The target was an SRPBCC family protein from Actinomycetota. Its binding site combined a helical stretch, rich in hydrophobic and basic side chains, with neighbouring strands and loops.

Target sequence: MVRPLCGCGRDSGQYRVPVIRVEVSREYPTTTAAAFDYITDPANWPDYWPDLIRVETPERSWAEPGDEMRLRMRFMRSEVVMQMALDRLVPAQVVEYHSRQDGMPELRHERHWEQRDNGFRYRIAVSYEPRPGAKGFFDRVLVRRGVKKALTRTLDNLESRLT

The binder was a nanobody (VHH), which began as: QVKLEESGGGLVQAGGSLRLSCAASERTESIYAMAWFRQAPGAEREFVAVITWSDGSTYYADSVKGRFTISRDNAKVTVYLQMNNLKREDTAVYFCAVILSNDGFAVFPMRYYWGQGTQVTVSS

Predicted starting complex, target first:
Amino acid sequence: MVRPLCGCGRDSGQYRVPVIRVEVSREYPTTTAAAFDYITDPANWPDYWPDLIRVETPERSWAEPGDEMRLRMRFMRSEVVMQMALDRLVPAQVVEYHSRQDGMPELRHERHWEQRDNGFRYRIAVSYEPRPGAKGFFDRVLVRRGVKKALTRTLDNLESRLT
Amino acid sequence: QVKLEESGGGLVQAGGSLRLSCAASERTESIYAMAWFRQAPGAEREFVAVITWSDGSTYYADSVKGRFTISRDNAKVTVYLQMNNLKREDTAVYFCAVILSNDGFAVFPMRYYWGQGTQVTVSS
Repeated sequence: MVRPLCGCGRDSGQYRVPVIRVEVSREYPTTTAAAFDYITDPANWPDYWPDLIRVETPERSWAEPGDEMRLRMRFMRSEVVMQMALDRLVPAQVVEYHSRQDGMPELRHERHWEQRDNGFRYRIAVSYEPRPGAKGFFDRVLVRRGVKKALTRTLDNLESRLT
Repeated sequence: QVKLEESGGGLVQAGGSLRLSCAASERTESIYAMAWFRQAPGAEREFVAVITWSDGSTYYADSVKGRFTISRDNAKVTVYLQMNNLKREDTAVYFCAVILSNDGFAVFPMRYYWGQGTQVTVSS
């Protein structure tokens, strides 16, 4: 499910830009606890995270708000670094974090585990503010489509891991 | 690094037509999209048209819909802009852009590169 957001409303004397939100979900036959443990363990991220080469900070925890990770991502013939910081974690329910990497707006990520009778619904979302100028057009149109494809591929990869 | 070679600009009378071309060379990664932007004197660079590489989807600025057509040749790694019924307000430097992605889909990260631009001048 894709939910575009337009950041309109109260003007506090500063220009407000629209927020773009992309959301997808899929049901899996595992428990929320088992899925949460697998998905949030950094050792497992290279198994399902598109284009991830490795976690560069494997000694760090990913459990408490403020925890940070550095990921090495494949890009063309070279590599880029994604910086992540955990904002909120509620076991088997919610993870929120934000990420930065060169050439992209800052992304806010949400991951939700929603209990179902014979499994759970995994709902994942990304939101961001478009960058100014010509890059803003790409962010509103092309980046949004690309984010949806990346999130969908993540859900596809998890099918072989959560069954 | 990708290099972009733009061509096809020039002087044309209002109501006339031009076709712009932009070839990407020395590319080592999959193309996500190629696009045309333009910049008139004293203005910011503005979007004109884009074509996504995997499925050929096109998007146009409202000011050019029905008059301009973007197309591609995958084998030559080239994008075209057919500009018909040109108006004086179409006068600008036209820039090609390529947007690259790891697998031709828009995954993180994306990068884009600009060409040098080609002048289009529409006289009355």

All structures and outcomes described here were predicted by a model, and none was measured in an experiment. Residues are numbered sequentially along each chain, not by an antibody scheme.

At the start, the binder's Phe37, Phe47, Ile99, Tyr112 and Trp114 covered a hydrophobic patch around target Phe137, Phe138 and Leu142, while its Asp55 formed a salt bridge with target Arg145. CDR3 also reached across to target Phe75 and Met76. Each variant was made from the best design so far, the incumbent, and compared with it.

## Variant 1: positions 105 and 107

F105L/V107N weakened the modelled interaction. Binder Phe105 had rested against target Lys149, and binder Val107 against target Ala150. The edits shrank one hydrophobic side chain and made the other polar, which may have loosened this packing. The variant could not be placed reliably, so its contacts were unknown, and the starting design stayed.

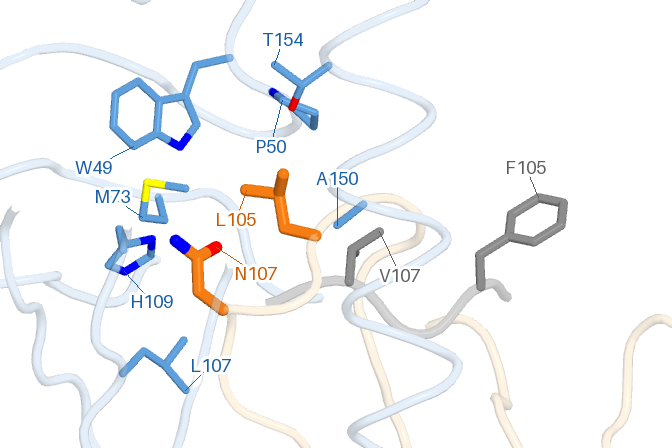
F105L/V107N laid onto the earlier pose, with old side chains in gray, new ones in orange, and target residues including Trp49, Met73 and Ala150 in blue. These views use one predicted model apiece and draw its polar contacts as dashes; the text goes by what most predictions agree on, which may be fewer bonds.

## Variant 2: positions 100 and 112

With L100I/Y112W, the modelled interaction got weaker, and neither edit was kept. Binder Leu100 had touched target Met76, and binder Tyr112 had lain against target Phe138. Isoleucine branches closer to the backbone and tryptophan has a larger ring system, so either could have fitted poorly, but no dependable pose emerged to show this.

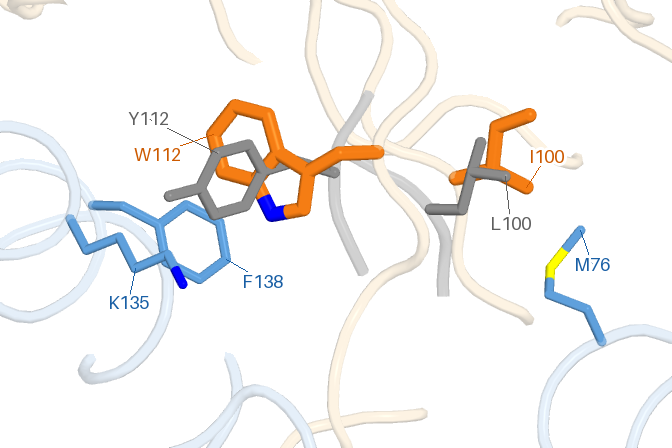
L100I/Y112W beside target Met76, Lys135 and Phe138.

## Variant 3: positions 28 and 106

T28F/A106F left the modelled interaction about the same. Binder position 28 lost its contact with target Arg77, and neighbouring Glu29 left target Met76. Where binder Ala106 had met target Gly146, the new ring only grazed target Ala150. The added aromatic surface apparently found little to cover, and the starting design remained the incumbent.

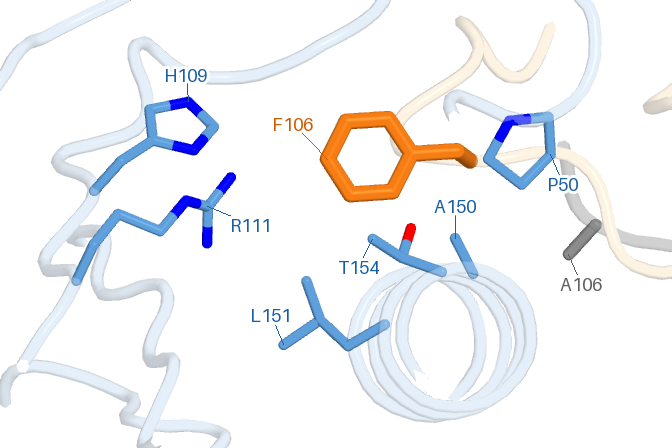
A106F with the old binder laid onto the new pose, near target Pro50, Ala150 and Thr154.

## Variant 4: positions 28, 105 and 109

T28I/F105L/P109N made the modelled interaction stronger and became the incumbent. Binder Ile28 gave up threonine's contact with target Arg77, and binder Leu105 traded packing against target Lys149 for glancing contact with Pro50, Asp51 and Arg153. Binder Asn109 kept proline's place against target Phe75 and Val80.

Next door, binder Phe108 gained a backbone hydrogen bond to target Gln101. Removing proline's rigid ring may have let the loop settle into this bond, although no edit was tested alone. F105L had also appeared in variant 1, a reminder that an outcome belongs to the whole combination.

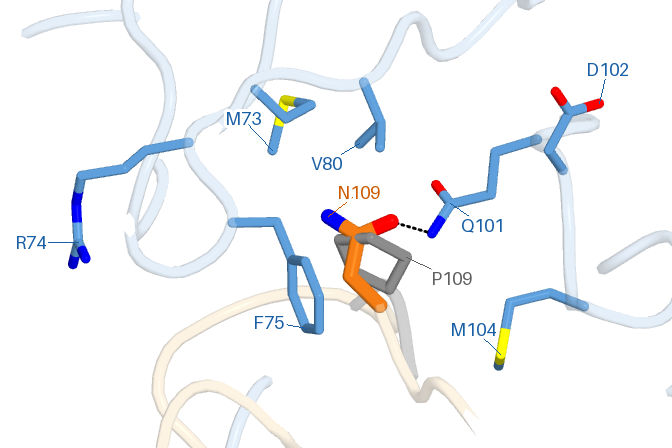
P109N among target Phe75, Val80, Gln101 and Asp102.

## Variant 5: positions 35, 59 and 102

The modelled interaction became far weaker with A35G/Y59D/N102V, which gave no trustworthy pose and was dropped. Binder Asn102 had hydrogen-bonded to the backbone of target Arg74 and Met76, something a valine side chain cannot do. Binder Tyr59 had covered target Val141, an unlikely partner for aspartate. Binder Ala35 had made no lasting contact, so any effect there was probably indirect.

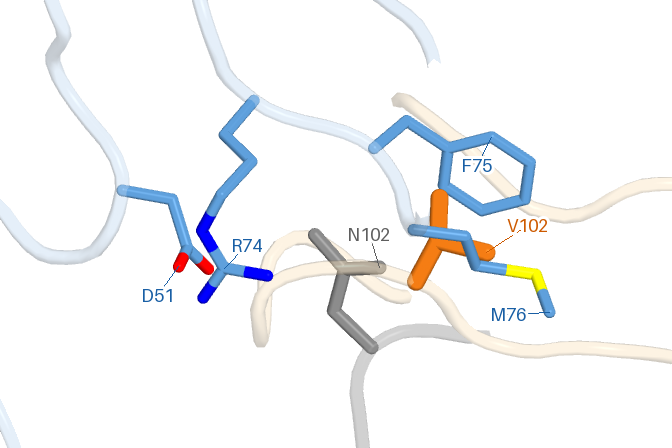
N102V laid onto the earlier pose, beside target Asp51, Arg74, Phe75 and Met76.

## Variant 6: positions 55 and 99

D55N/I99M greatly weakened the modelled interaction, and the incumbent stood. The first edit removed the charge that had paired with target Arg145. The second put a longer, more flexible side chain where isoleucine had fitted against target Phe138 and Leu142. Both were plausible costs, but the variant's placement was too uncertain to examine.

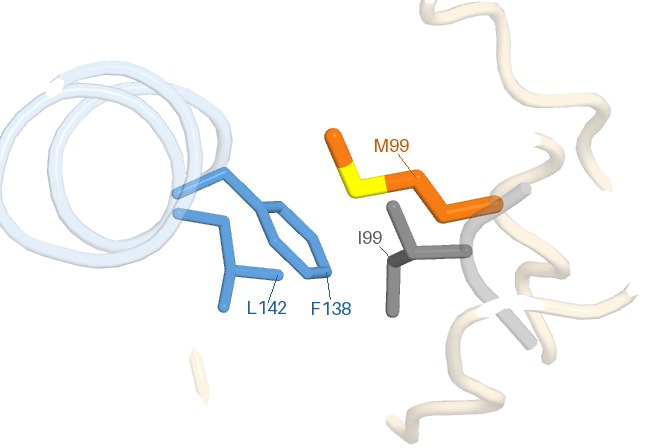
I99M next to target Phe138 and Leu142.

## Variant 7: positions 106 and 107

A106G/V107H produced a far stronger modelled interaction, and both edits were carried forward. The backbone hydrogen bond at binder position 106 switched from target Asp51 to Thr154. Binder Val107 had bonded to target Gln101 through its backbone, whereas histidine packed against both Gln101 and Met73.

Elsewhere, binder Asn109 gained contact with target Gln101 and a hydrogen bond to the backbone of target Asp102, and binder Glu29 formed a salt bridge with target Arg77. Binder Asn102 lost its bond to target Met76. Together, a flexible glycine and a larger, polar ring seem to have reseated the loop.

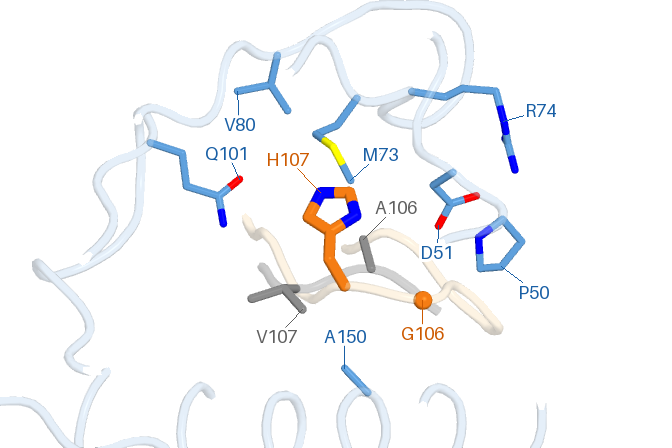
A106G/V107H with target Asp51, Met73 and Gln101.

## Variant 8: positions 29 and 102

After E29M/N102D, the modelled interaction was much weaker, and the variant was set aside without a reliable pose. Methionine could not preserve the salt bridge to target Arg77. Binder Asn102 had bonded to the backbone of target Arg74. Aspartate has a similar shape but lacks the amide's hydrogen-bond donor, and its charge may have been unwelcome near target Asp51.

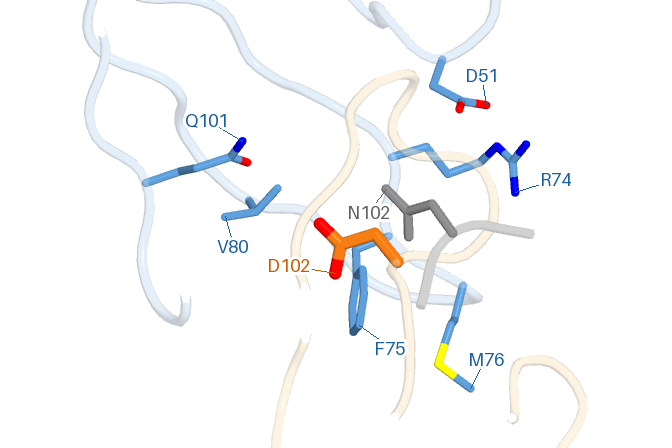
N102D laid onto the earlier pose, near target Asp51, Arg74 and Phe75.

## Variant 9: positions 105 and 108

L105I/F108M gave a weaker modelled interaction and was not kept. Binder position 105 left target Asp51 and merely brushed Lys149 and Arg153. Binder Met108 retained the backbone bond to target Gln101, but touched target Leu107, Val147 and Ala150, where phenylalanine had met Met104, Val143, Gly146 and Val147.

New hydrogen bonds formed to target Met76 and Asp51, while one to Gly146 disappeared. So did the salt bridges from binder Glu29 and Asp103 to target Arg77 and Lys149. Preserving hydrophobicity without preserving shape apparently disturbed contacts well beyond the edits.

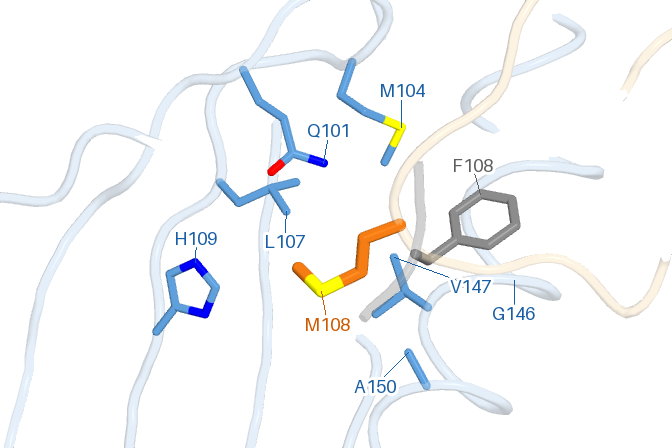
F108M among target Gln101, Met104, Leu107 and Val147.

## Variant 10: positions 101 and 104

S101Y/G104A weakened the modelled interaction sharply, leaving the incumbent in place. Both original residues had made only faint contact. Binder Tyr101 now hydrogen-bonded to target Lys149, and binder Ala104 met target Trp49 and Met73, but the pose shifted. The salt bridges to target Arg77 and Lys149 broke, binder His107 left target Met73, and binder Asp103 approached the like-charged target Asp51. These costs probably outweighed the local gains.

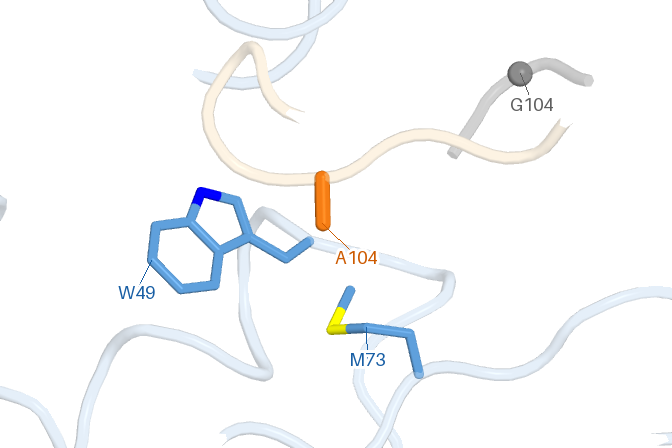
G104A with the old binder laid onto the new pose, beside target Trp49 and Met73.

## Variant 11: positions 29, 104 and 111

E29P/G104S/R111V led to a far weaker modelled interaction and was discarded. Binder Ser104 gained a hydrogen bond to target Asp51, but proline forfeited the salt bridge to target Arg77. Binder Val111 still touched target Phe75, without arginine's bond to the backbone of target Asp102. Binder Phe108 and Asn109 also lost their bonds to target Gln101 and Asp102, suggesting that this polar network had loosened as a unit.

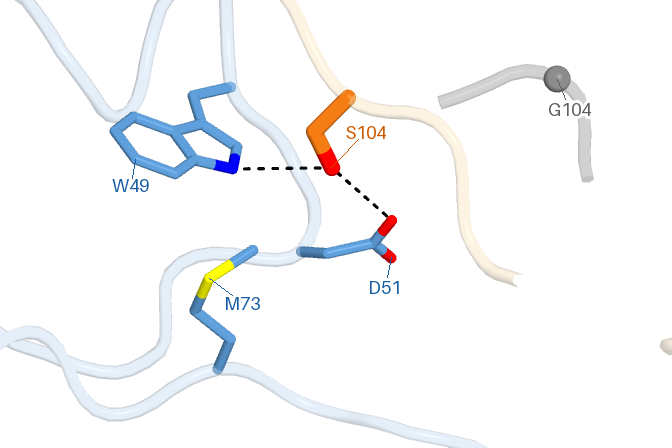
G104S with the old binder laid onto the new pose, near target Trp49, Asp51 and Met73.

## Variant 12: positions 52 and 102

With T52V/N102E, the modelled interaction became much weaker, so the incumbent held. Binder Thr52 had rested against target Arg145, and valine removed its hydroxyl. Glutamate added length and charge where asparagine had met the backbone of target Arg74. This echoed the acidic edit in variant 8, though again there was a companion edit and no credible pose.

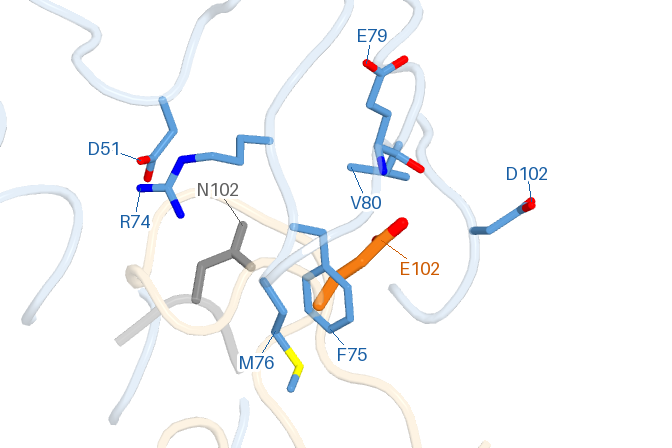
N102E laid onto the earlier pose, with target Asp51, Arg74, Phe75 and Glu79.

## Variant 13: positions 100 and 102

The modelled interaction weakened with L100F/N102W, and neither edit was retained. Binder Phe100 touched target Phe75 as well as Met76. Binder Trp102 lay against target Phe75 and Val80 but lacked asparagine's bond to the target backbone. Binder Asp103 switched its salt bridge from target Lys149 to Arg153, while the bridge to target Arg77 and binder His107's contact with target Met73 were lost. Extra packing apparently did not repay the disruption.

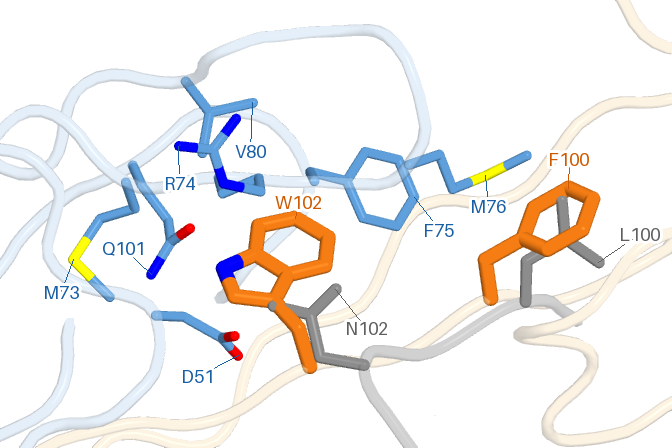
L100F/N102W beside target Arg74, Phe75, Met76 and Val80.

## Variant 14: positions 30, 59 and 97

S30T/Y59H/A97W made the modelled interaction far weaker and was rejected. Binder Ser30 had touched target Met76, and binder Tyr59 target Val141. Histidine offers less hydrophobic surface than tyrosine, and tryptophan may have crowded the binder itself at position 97, where alanine had no stable target contact. Without a reliable pose, the cause stayed unresolved.

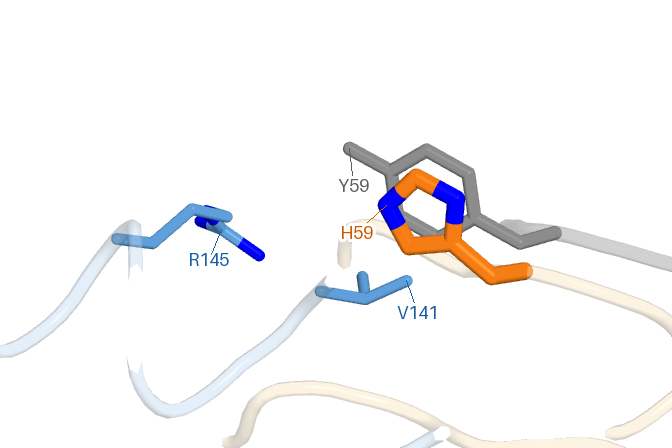
Y59H next to target Val141 and Arg145.

## Variant 15: positions 50, 104 and 112

V50I/G104E/Y112F left the modelled interaction much weaker and the incumbent unchanged. Binder Val50 had contacted target Phe137 and Leu142, and binder Tyr112 target Lys135 and Phe138. The most drastic edit replaced binder Gly104, which had skimmed target Lys149 and Arg153. Glutamate might have lacked room despite those positive neighbours, but the variant could not be positioned well enough to tell.

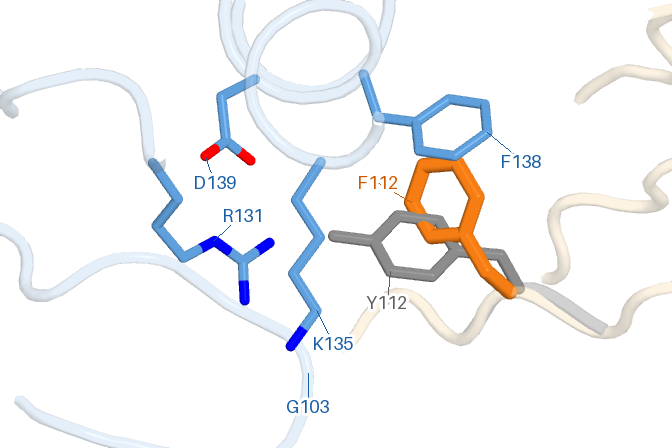
Y112F laid onto the earlier pose, near target Lys135, Phe138 and Asp139.

## Variant 16: positions 99 and 103

Under I99P/D103Y, the modelled interaction got far weaker, and the variant was dropped with its pose unresolved. Proline constrains the backbone and probably could not replace isoleucine against target Phe138 and Leu142. Tyrosine removed the charge that binder Asp103 had offered to target Lys149. Either edit could have contributed.

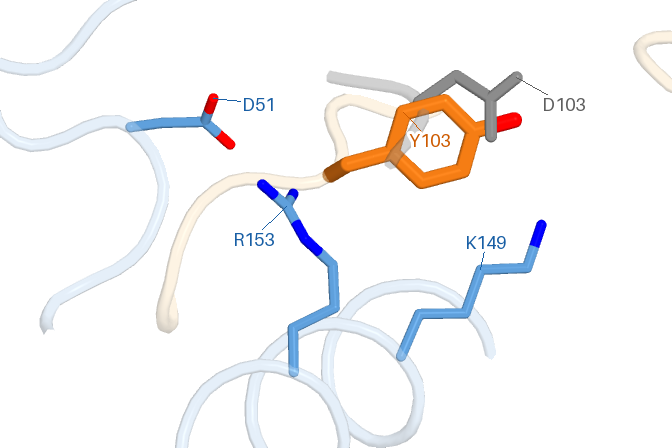
D103Y with target Asp51, Lys149 and Arg153.

## Variant 17: positions 100 and 106

L100R/G106A strengthened the modelled interaction and became the incumbent. Binder Arg100 kept leucine's contact with target Met76, plausibly through the hydrocarbon part of its side chain. The restored binder Ala106 packed against target Trp49, and its backbone bonded to target Asp51 instead of Thr154.

Binder His107 gained backbone and side-chain hydrogen bonds to that same aspartate. Binder Asn102 added contact with target Met76, while binder Val50 lost touch with target Leu142. The richer bonding around target Asp51 may explain the gain, though the edits were not separated. Glycine at binder position 106 was evidently dispensable in this setting.

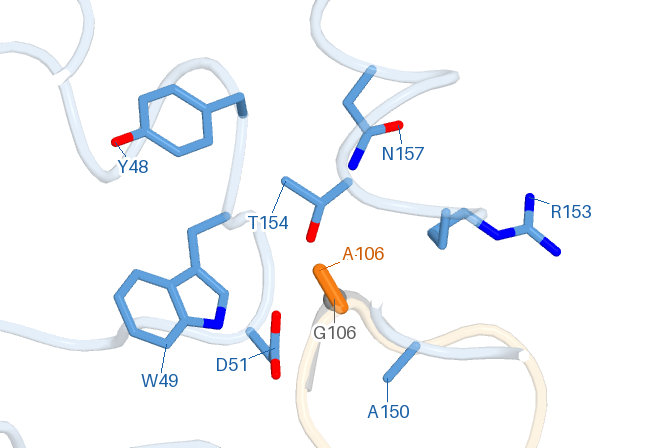
G106A among target Trp49, Asp51, Arg153 and Thr154.

## The resulting design

Variant 17 was the best design overall, with a modelled interaction far stronger than at the start. Its net edits were T28I/L100R/F105L/V107H/P109N.

Final sequence: QVKLEESGGGLVQAGGSLRLSCAASERIESIYAMAWFRQAPGAEREFVAVITWSDGSTYYADSVKGRFTISRDNAKVTVYLQMNNLKREDTAVYFCAVIRSNDGLAHFNMRYYWGQGTQVTVSS

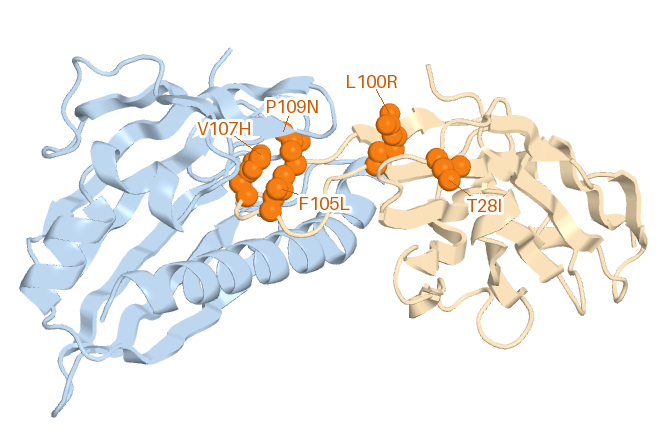
The whole final complex, with the target in pale blue, the binder in pale orange, and side chains that differ from the start as orange spheres.

## What the predictions favored

On the helical side, the predictions favored hydrophobic cover for target Phe137, Phe138 and Leu142. This came from the binder's aromatic Tyr32, Phe37, Phe47, Tyr112 and Trp114, together with its Ile99 and Met110. Acidic side chains at binder positions 29 and 55 paired with target Arg77 and Arg145.

In CDR3, they favored hydrogen bonding around an aromatic anchor, binder Phe108. A small residue at 106 and histidine at 107 engaged target Asp51, while binder Asn109 and Arg111 held the loop bearing target Gln101 and Asp102. A neutral amide at binder position 102 suited the target backbone around Phe75.

Designs were predicted to fare worse when they replaced binder Asn102, Ile99 or Tyr59, enlarged binder Gly104, or removed the acids that formed salt bridges. Because those edits always came with others, they are cautions rather than individually established effects. Added bulk that made local contacts at the expense of the surrounding polar network was not favored.